# Fitting a helical minibinder to a ribosomal subunit interface protein

A tyrosine on one helix of the target, a ribosomal subunit interface protein, is the landmark of this site. Leucines and a phenylalanine join it in a hydrophobic patch bordered by charged side chains. The binder is a minibinder of 82 residues. Every structure and binding effect described here is computed, not measured.

Target sequence: MKVQINTDKNIEGSARLESYFAAETEKSLDRFQDKITRVEIHFGDENGEKFSLHDKKCVIEVRPVKLQPITVTEHAESLEKAFSGALAKAKKSLTTTFEKIKEH

Starting binder sequence: MSPEEEFEEIAREIKELAERAKKGKGLKKLLKKLKKVHKKAEEAFDRAIKAAPGERPEKYVDMYERILKLFKRTKKAIKRAQ

The two are predicted to dock like this:
């Protein structure tokens, strides 16, 4: 599984933040590692100079082997909360998807 | 010193450099000091992540991101004053 982190110009990025988020993604999705080819994570603000309670956005796109990509989005008040929420959504979607495959 | 206290001290150091930059003197030296404080912040983040006992250190990630924004804003202010 390959993890890629992208930030837009409205989100302050760094190698250390990117390494942290990549490591957390690999750890959280480890049990799916052999079933996923790629995970892309995009951090952004909606071109936002304007006030919003949930102005941080995290989009996670997961590419499972031989299945359609799964895309989840979370908006939150902070970068880490947006990431955590999106990651939880991705994990839940993967769990549901592969549990259904096992039942059949 | 807790990682939270360390980040707050680093934020204060950056803010002091920003205030000195408004005076328009020694700007090259201020950029050098800002770069050293940035390395300090990187090391503090590395320590904070390592100290987390198997849990996600969510608040330190948010604090560090805020420090990076403060660093970027201060660097821009110094360069504009040059």
């Amino acid at each position: 599984m390959k993890v890629q982190i992208n930030t837009d110009k409205n989100i302050e990025g760094s190698a250390r933040l990117e390494s942290y988020f990549a490591a957390e993604t690999e750890k959280s999705l480890d049990r799916f590692q052999d079933k996923i080819t790629r995970v892309e994570i995009h951090f952004g603000d909606e071109n936002g100079e304007k006030f919003s309670l949930h102005d941080k956005k995290c989009v996670i796109e997961v590419r499972p082997v031989k299945l359609q990509p799964i895309t989840v989005t979370e908006h939150a008040e902070s970068l880490e909360k947006a990431f955590s929420g999106a990651l939880a959504k991705a994990k839940k979607s993967l769990t549901t998807t592969f549990e259904k495959i096992k039942e059949h | 010193m807790s990682p939270e206290e360390e980040f707050e001290e680093i934020a204060r150091e950056i803010k002091e450099l920003a205030e000195r930059a408004k005076k328009g003197k020694g700007l090259k030296k201020l950029l050098k000091k800002l770069k050293k404080v940035h390395k300090k912040a990187e090391e503090a983040f590395d320590r904070a992540i390592k100290a987390a006992p198997g849990e996600r250190p969510e608040k330190y990630v948010d604090m560090y991101e805020r420090i990076l924004k403060l660093f970027k804003r201060t660097k821009k202010a110094i360069k504009r004053a040059q």

The binder meets the target with its helices 2 and 3. Each mutant is made from, and compared with, the reference, meaning the best design so far. Edited residues always belong to the binder.

## Helix 3 across the hydrophobic patch

What does Pro57Val + Glu65Lys do to the starting design?

Result: The pair is predicted to be severely damaging. In the reference, Pro57 rests on target Tyr20, and Glu65 on target Leu17 and Leu79. The mutant has no reliable pose to inspect, but reversing the charge at 65, near target Lys56, may introduce repulsion.

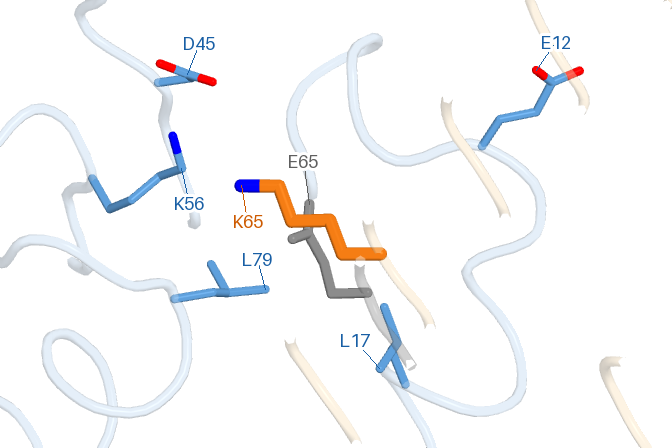
Glu65Lys with target Leu17, Lys56 and Leu79, showing the old side chain in gray, the new one in orange and target residues in blue. The close-ups each come from a single predicted structure, whose polar contacts are dashed; the text counts only contacts that most of the models share.

How does Glu42Tyr + Glu58Met + Glu65Arg + Leu68Trp fare?

Result: The modelled interface deteriorates sharply, and the binder's placement becomes uncertain. Tyrosine cannot keep the salt bridge from Glu42 to target Arg16, and methionine replaces a glutamate lying against target Glu80. Position 65 again turns positive, while tryptophan may crowd the space beside target Glu12 and Leu17. Any of these could contribute.

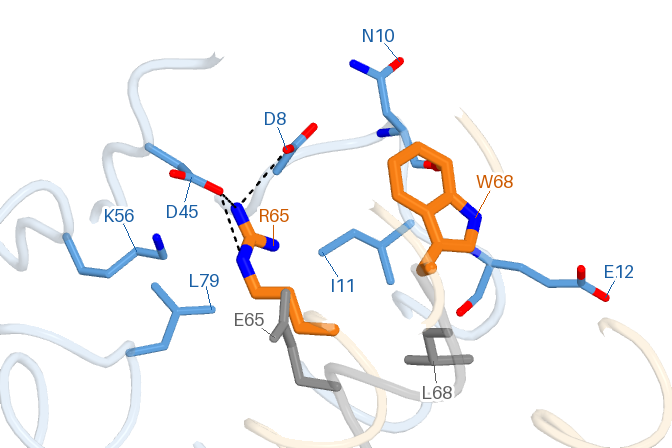
Glu65Arg and Leu68Trp with target Ile11, Glu12, Lys56 and Leu79.

What follows from Asp62Val + Tyr64Trp?

Result: The edits are predicted to destabilize the complex greatly. Asp62 hydrogen-bonds to target Ser78 and the backbone of Glu80, which a valine side chain cannot do. Tryptophan also enlarges the ring that lies on target Leu17. With no dependable model of the mutant, both explanations remain inferences.

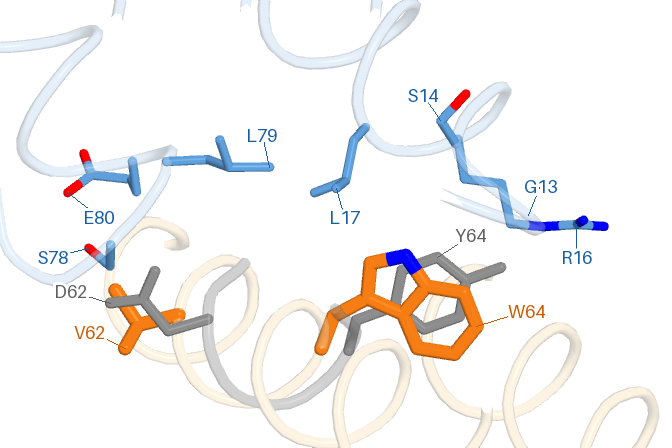
Asp62Val and Tyr64Trp with target Arg16, Leu17, Ser78 and Glu80.

What is the effect of Glu58Phe + Leu68Asp?

Result: Predicted binding falls steeply, and no convincing pose emerges. Leu68 normally touches target Leu17 and Glu12, so aspartate would put a negative charge beside both a hydrophobic side chain and another acid. The bulky ring at 58, next to target Glu80, may add to the cost.

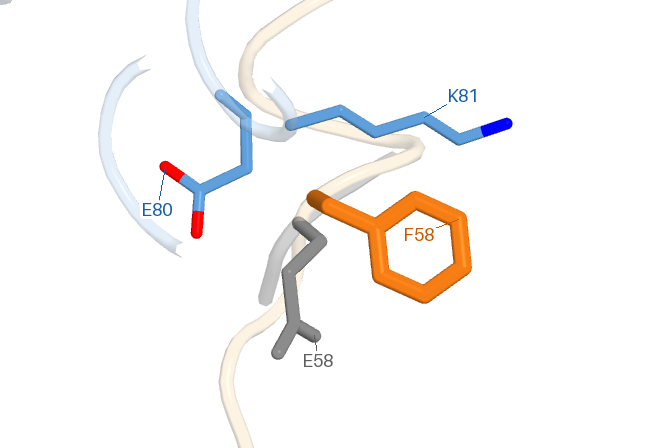
Glu58Phe with target Glu80 and Lys81.

How does the complex respond to Tyr64Trp + Lys69Arg?

Result: This combination is predicted to be highly damaging, leaving no trustworthy pose. Arginine preserves the positive charge that Lys69 holds close to target Lys56. Both mutants with Trp64 fare badly, which suggests limited room over target Leu17, although neither tests that edit alone.

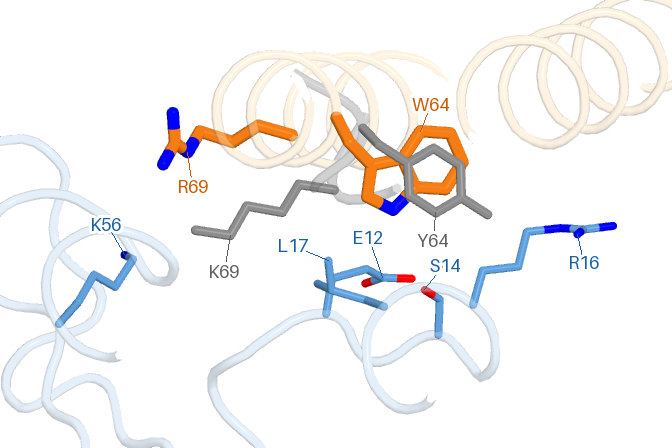
Lys69Arg and Tyr64Trp with target Glu12, Leu17 and Lys56.

## The surface around target Arg16 and Tyr20

What happens with Phe45Trp + Glu65Asp?

Result: The modelled interface improves, and this mutant becomes the reference. Trp45 keeps the phenylalanine's contacts with target Arg16 and Tyr20 and also reaches Leu17. The shorter Asp65 leaves target Leu17 but stays on Leu79, so a broad ring may be taking over hydrophobic surface from an acid. The shares of the two edits cannot be separated.

Contacts with the target's loop shift too. Binder Leu68 moves from Glu12 to Ile11 and Gly13, binder Phe71 meets Glu12, and binder Lys72 loses its salt bridge there.

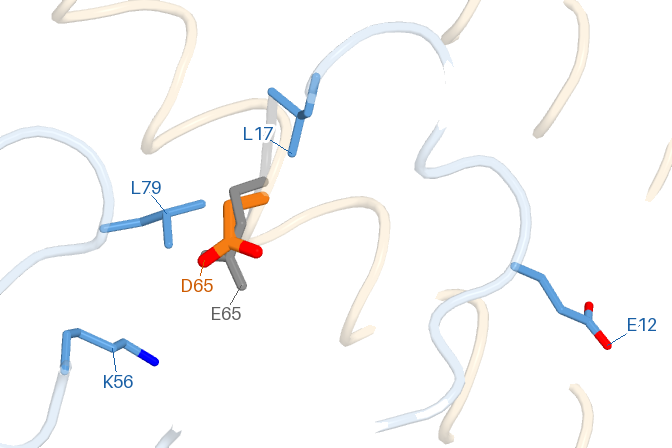
Glu65Asp with target Leu17, Lys56 and Leu79.

Where does Trp45Arg + Asp46Glu + Val61Ile + Leu68Met lead?

Result: A large destabilization is predicted, with no well-defined pose. Arginine replaces the aromatic ring with a positive charge beside target Arg16, a plausible cause. The other edits are conservative, but they reshape Asp46, which pairs with that arginine, Val61, which nestles against target Tyr20, Phe21 and Glu80, and Leu68 on target Leu17.

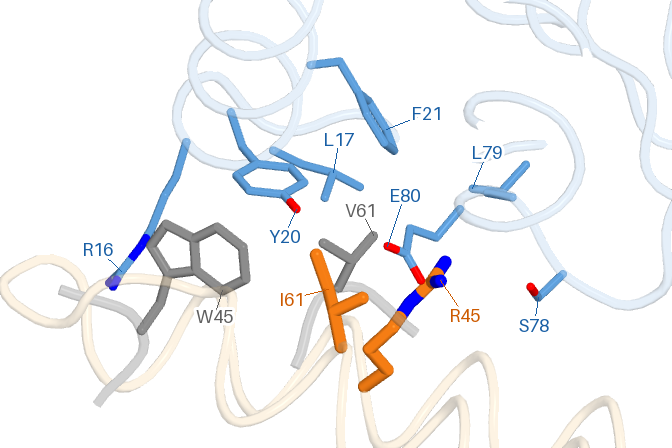
Val61Ile and Trp45Arg with target Arg16, Leu17, Tyr20 and Phe21.

## The loop around target Glu12

What does Glu42Gln + Lys72Asn change?

Result: The pair is predicted to be advantageous and is carried forward. Lys72 only grazes target Asn10, whereas Asn72 lies against target Glu12 and hydrogen-bonds to its backbone. A short amide suits exposed loop backbone, and that may outweigh the losses: Gln42 still touches target Arg16 but forms no salt bridge, and binder Leu68 leaves target Ile11.

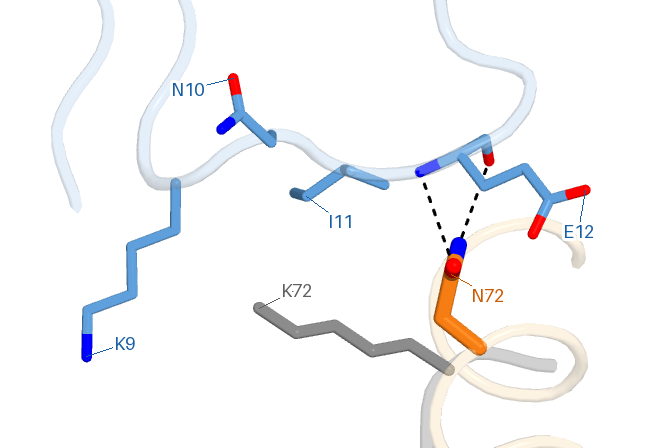
Lys72Asn with target Asn10, Ile11 and Glu12.

How does Val61Ala + Phe71Asn + Asn72Tyr + Lys75Asn compare?

Result: The modelled interface deteriorates badly, and the binder finds no clear position. The edits replace the residues that hold target Glu12 through packing (Phe71), a backbone hydrogen bond (Asn72) and a salt bridge (Lys75). Alanine at 61 may also leave a gap beside target Tyr20 and Phe21.

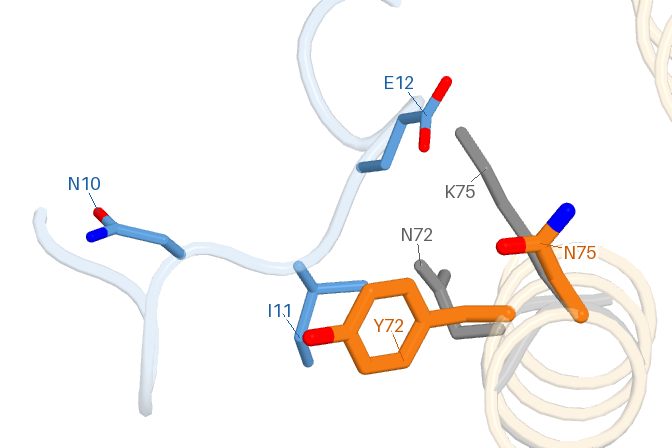
Asn72Tyr and Lys75Asn with target Asn10, Ile11 and Glu12, the mutant laid onto the reference's pose.

## Along helix 3, from target Tyr20 to the loop

What comes of Gln42Glu + Pro57Lys + Glu58Pro + Lys69Gln?

Result: These edits are predicted to stabilize the complex, giving a new reference. Glu42 restores the salt bridge to target Arg16, and Lys57 takes over the packing on target Tyr20. Pro58 gives up a backbone hydrogen bond to that tyrosine but rests on target Glu80 without a competing negative charge.

Gln69 gives up a salt bridge to the target's Asp45, yet removes a positive charge near target Lys56, which now pairs with binder Asp65. Binder Ile49 and Asp62 gain packing on target Tyr20 and Glu80, respectively. Better charge matching is a reasonable explanation, though no single edit can take the credit.

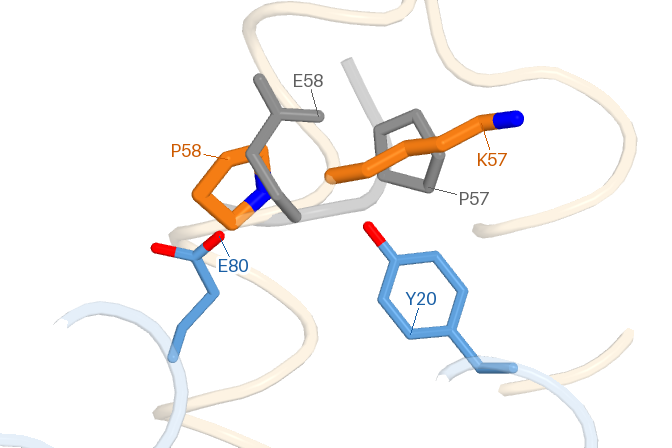
Glu58Pro and Pro57Lys with target Tyr20 and Glu80.

What is the outcome of Lys50Ala + Leu68Ile?

Result: The pair is predicted to be tolerated, and the reference stands. Position 50 has no lasting contact with the target in either form. Ile68 loses the leucine's packing on target Gly13 and Leu17 and merely brushes the loop. The contacts do not explain why this costs so little.

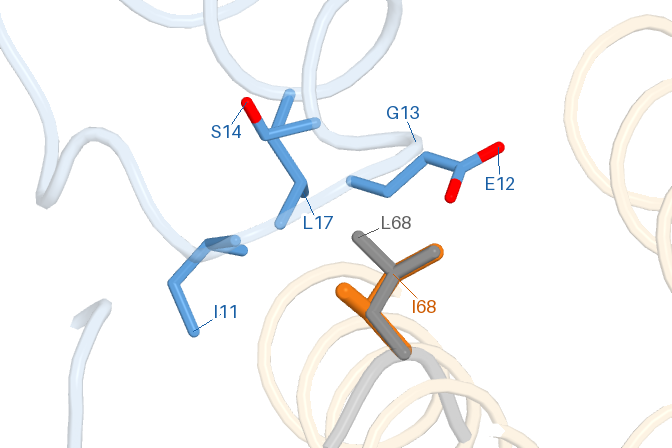
Leu68Ile with target Ile11, Glu12, Gly13 and Leu17.

What about Lys33Glu + Phe71Tyr?

Result: Predicted binding is essentially unchanged, so neither edit is kept. Position 33 makes no steady contact with the target. Tyr71 retains the packing on target Glu12 and adds a hydrogen bond, which may gain little because an exposed carboxylate already bonds well with water.

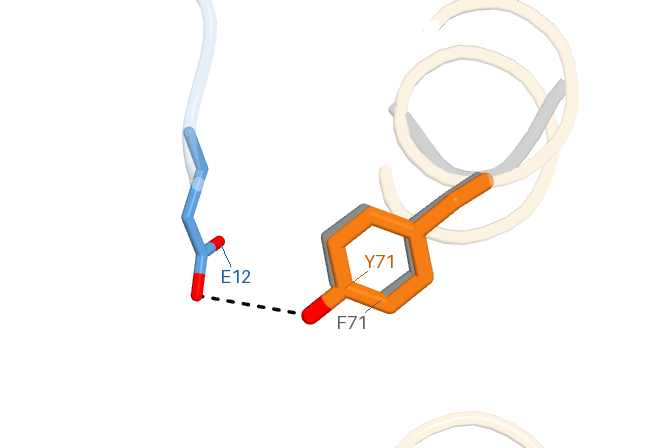
Phe71Tyr with target Glu12.

## Target Arg16, Lys56 and the Ser78 to Glu80 segment

How does Trp45Glu + Asp65Gln turn out?

Result: The complex is predicted to be strongly destabilized, with no credible pose. Glutamate might complement target Arg16, but it cannot cover Leu17 and Tyr20 as the ring does. Glutamine removes the charge that pairs with target Lys56. Either loss could matter.

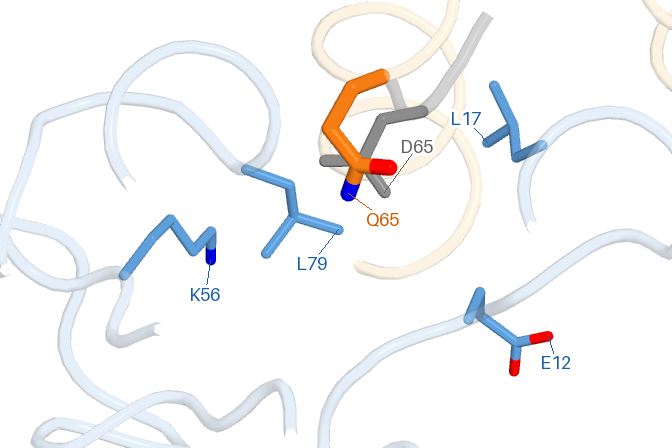
Asp65Gln with target Leu17, Lys56 and Leu79.

What does Ile49Val + Asp62Ala + Leu68Tyr + Phe71Tyr produce?

Result: The modelled interface deteriorates greatly. Ala62 loses the hydrogen bonds to target Ser78 and the backbone of Leu79 and Glu80, and binder Asp65 takes up the backbone ones. Tyr68 leaves target Leu17 for the stretch from Glu12 to Ser14, hydrogen-bonding to the Gly13 backbone.

Val49 and Tyr71 make no steady contact, and binder Asp46, Lys57 and Pro58 lose their packing. The binder appears to shift, and its new bonds do not compensate. Phe71Tyr, tolerated earlier, is the least likely cause.

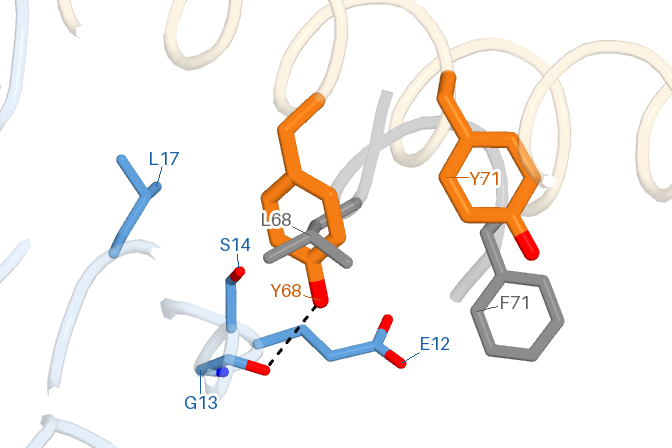
Leu68Tyr and Phe71Tyr with target Glu12, Gly13, Ser14 and Leu17.

What is the consequence of Asp46Lys + Asp62Gln?

Result: The edits are predicted to be very damaging. Lys46 turns a salt bridge with target Arg16 into a meeting of like charges. Gln62 loses steady contact with the target, and binder Asp65 loses its salt bridge to target Lys56. Valine, alanine and glutamine at 62 all accompany large losses, suggesting that aspartate's short reach and charge suit these backbone amides, though other edits are always present.

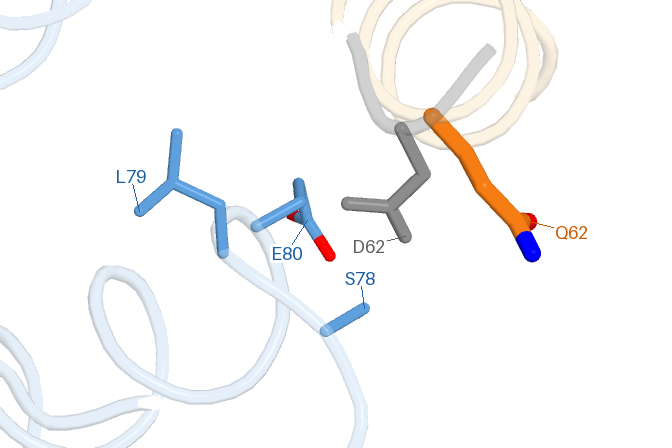
Asp62Gln with target Ser78, Leu79 and Glu80.

What does Glu42Asp + Lys57Leu bring?

Result: The modelled interface deteriorates, though less drastically, and the reference is retained. Asp42 keeps the salt bridge to target Arg16. Leu57 trades packing on target Tyr20 for a backbone hydrogen bond, and the backbone of binder Gly54 bonds to target Lys27. Binder Trp45 slips off target Leu17 and binder Asp62 stops packing on target Glu80, so looser packing may explain the decline.

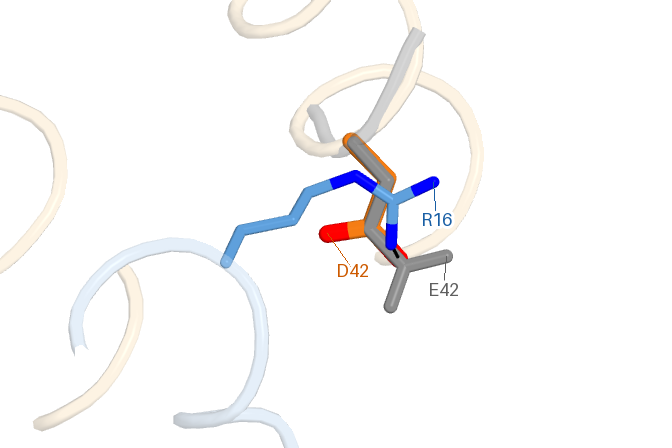
Glu42Asp with target Arg16.

## The whole interface

The best design carries Phe45Trp + Pro57Lys + Glu58Pro + Glu65Asp + Lys69Gln + Lys72Asn. It is predicted to bind far better than the starting design, with a confidently modelled interface.

Final binder sequence: MSPEEEFEEIAREIKELAERAKKGKGLKKLLKKLKKVHKKAEEAWDRAIKAAPGERKPKYVDMYDRILQLFNRTKKAIKRAQ

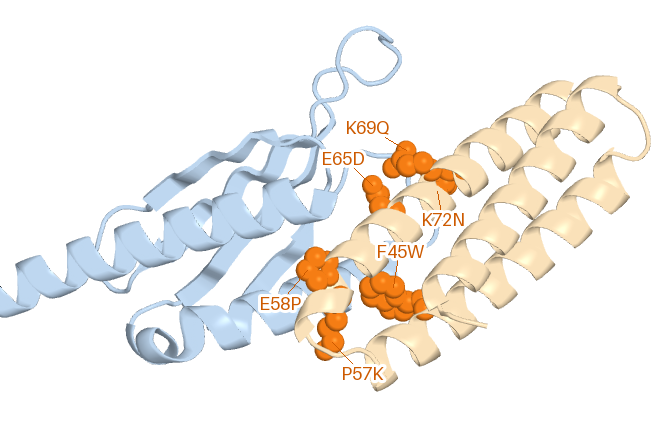
The final complex, with the target pale blue, the binder pale orange and side chains that differ from the start as orange spheres.

The predictions favor a close-fitting cover for target Leu17, Tyr20 and Phe21: tryptophan at binder position 45, valine at 61, tyrosine at 64, and leucine or isoleucine at 68, with Ile49 and Lys57 against the tyrosine. Around that cover they favor acids at 42 and 46 for target Arg16, aspartate at 62 for the Ser78 to Glu80 segment, and aspartate at 65 for Lys56. Uncharged residues suit 58 and 69, in the form of proline and glutamine. Target Glu12 is met by an aromatic ring at 71, asparagine at 72 and lysine at 75.

Because the edits come in groups, these preferences are inferred. The predictions argue against charges at 45 or 68, positive residues at 46 or 65, larger rings at 64 or 68, and replacing Asp62.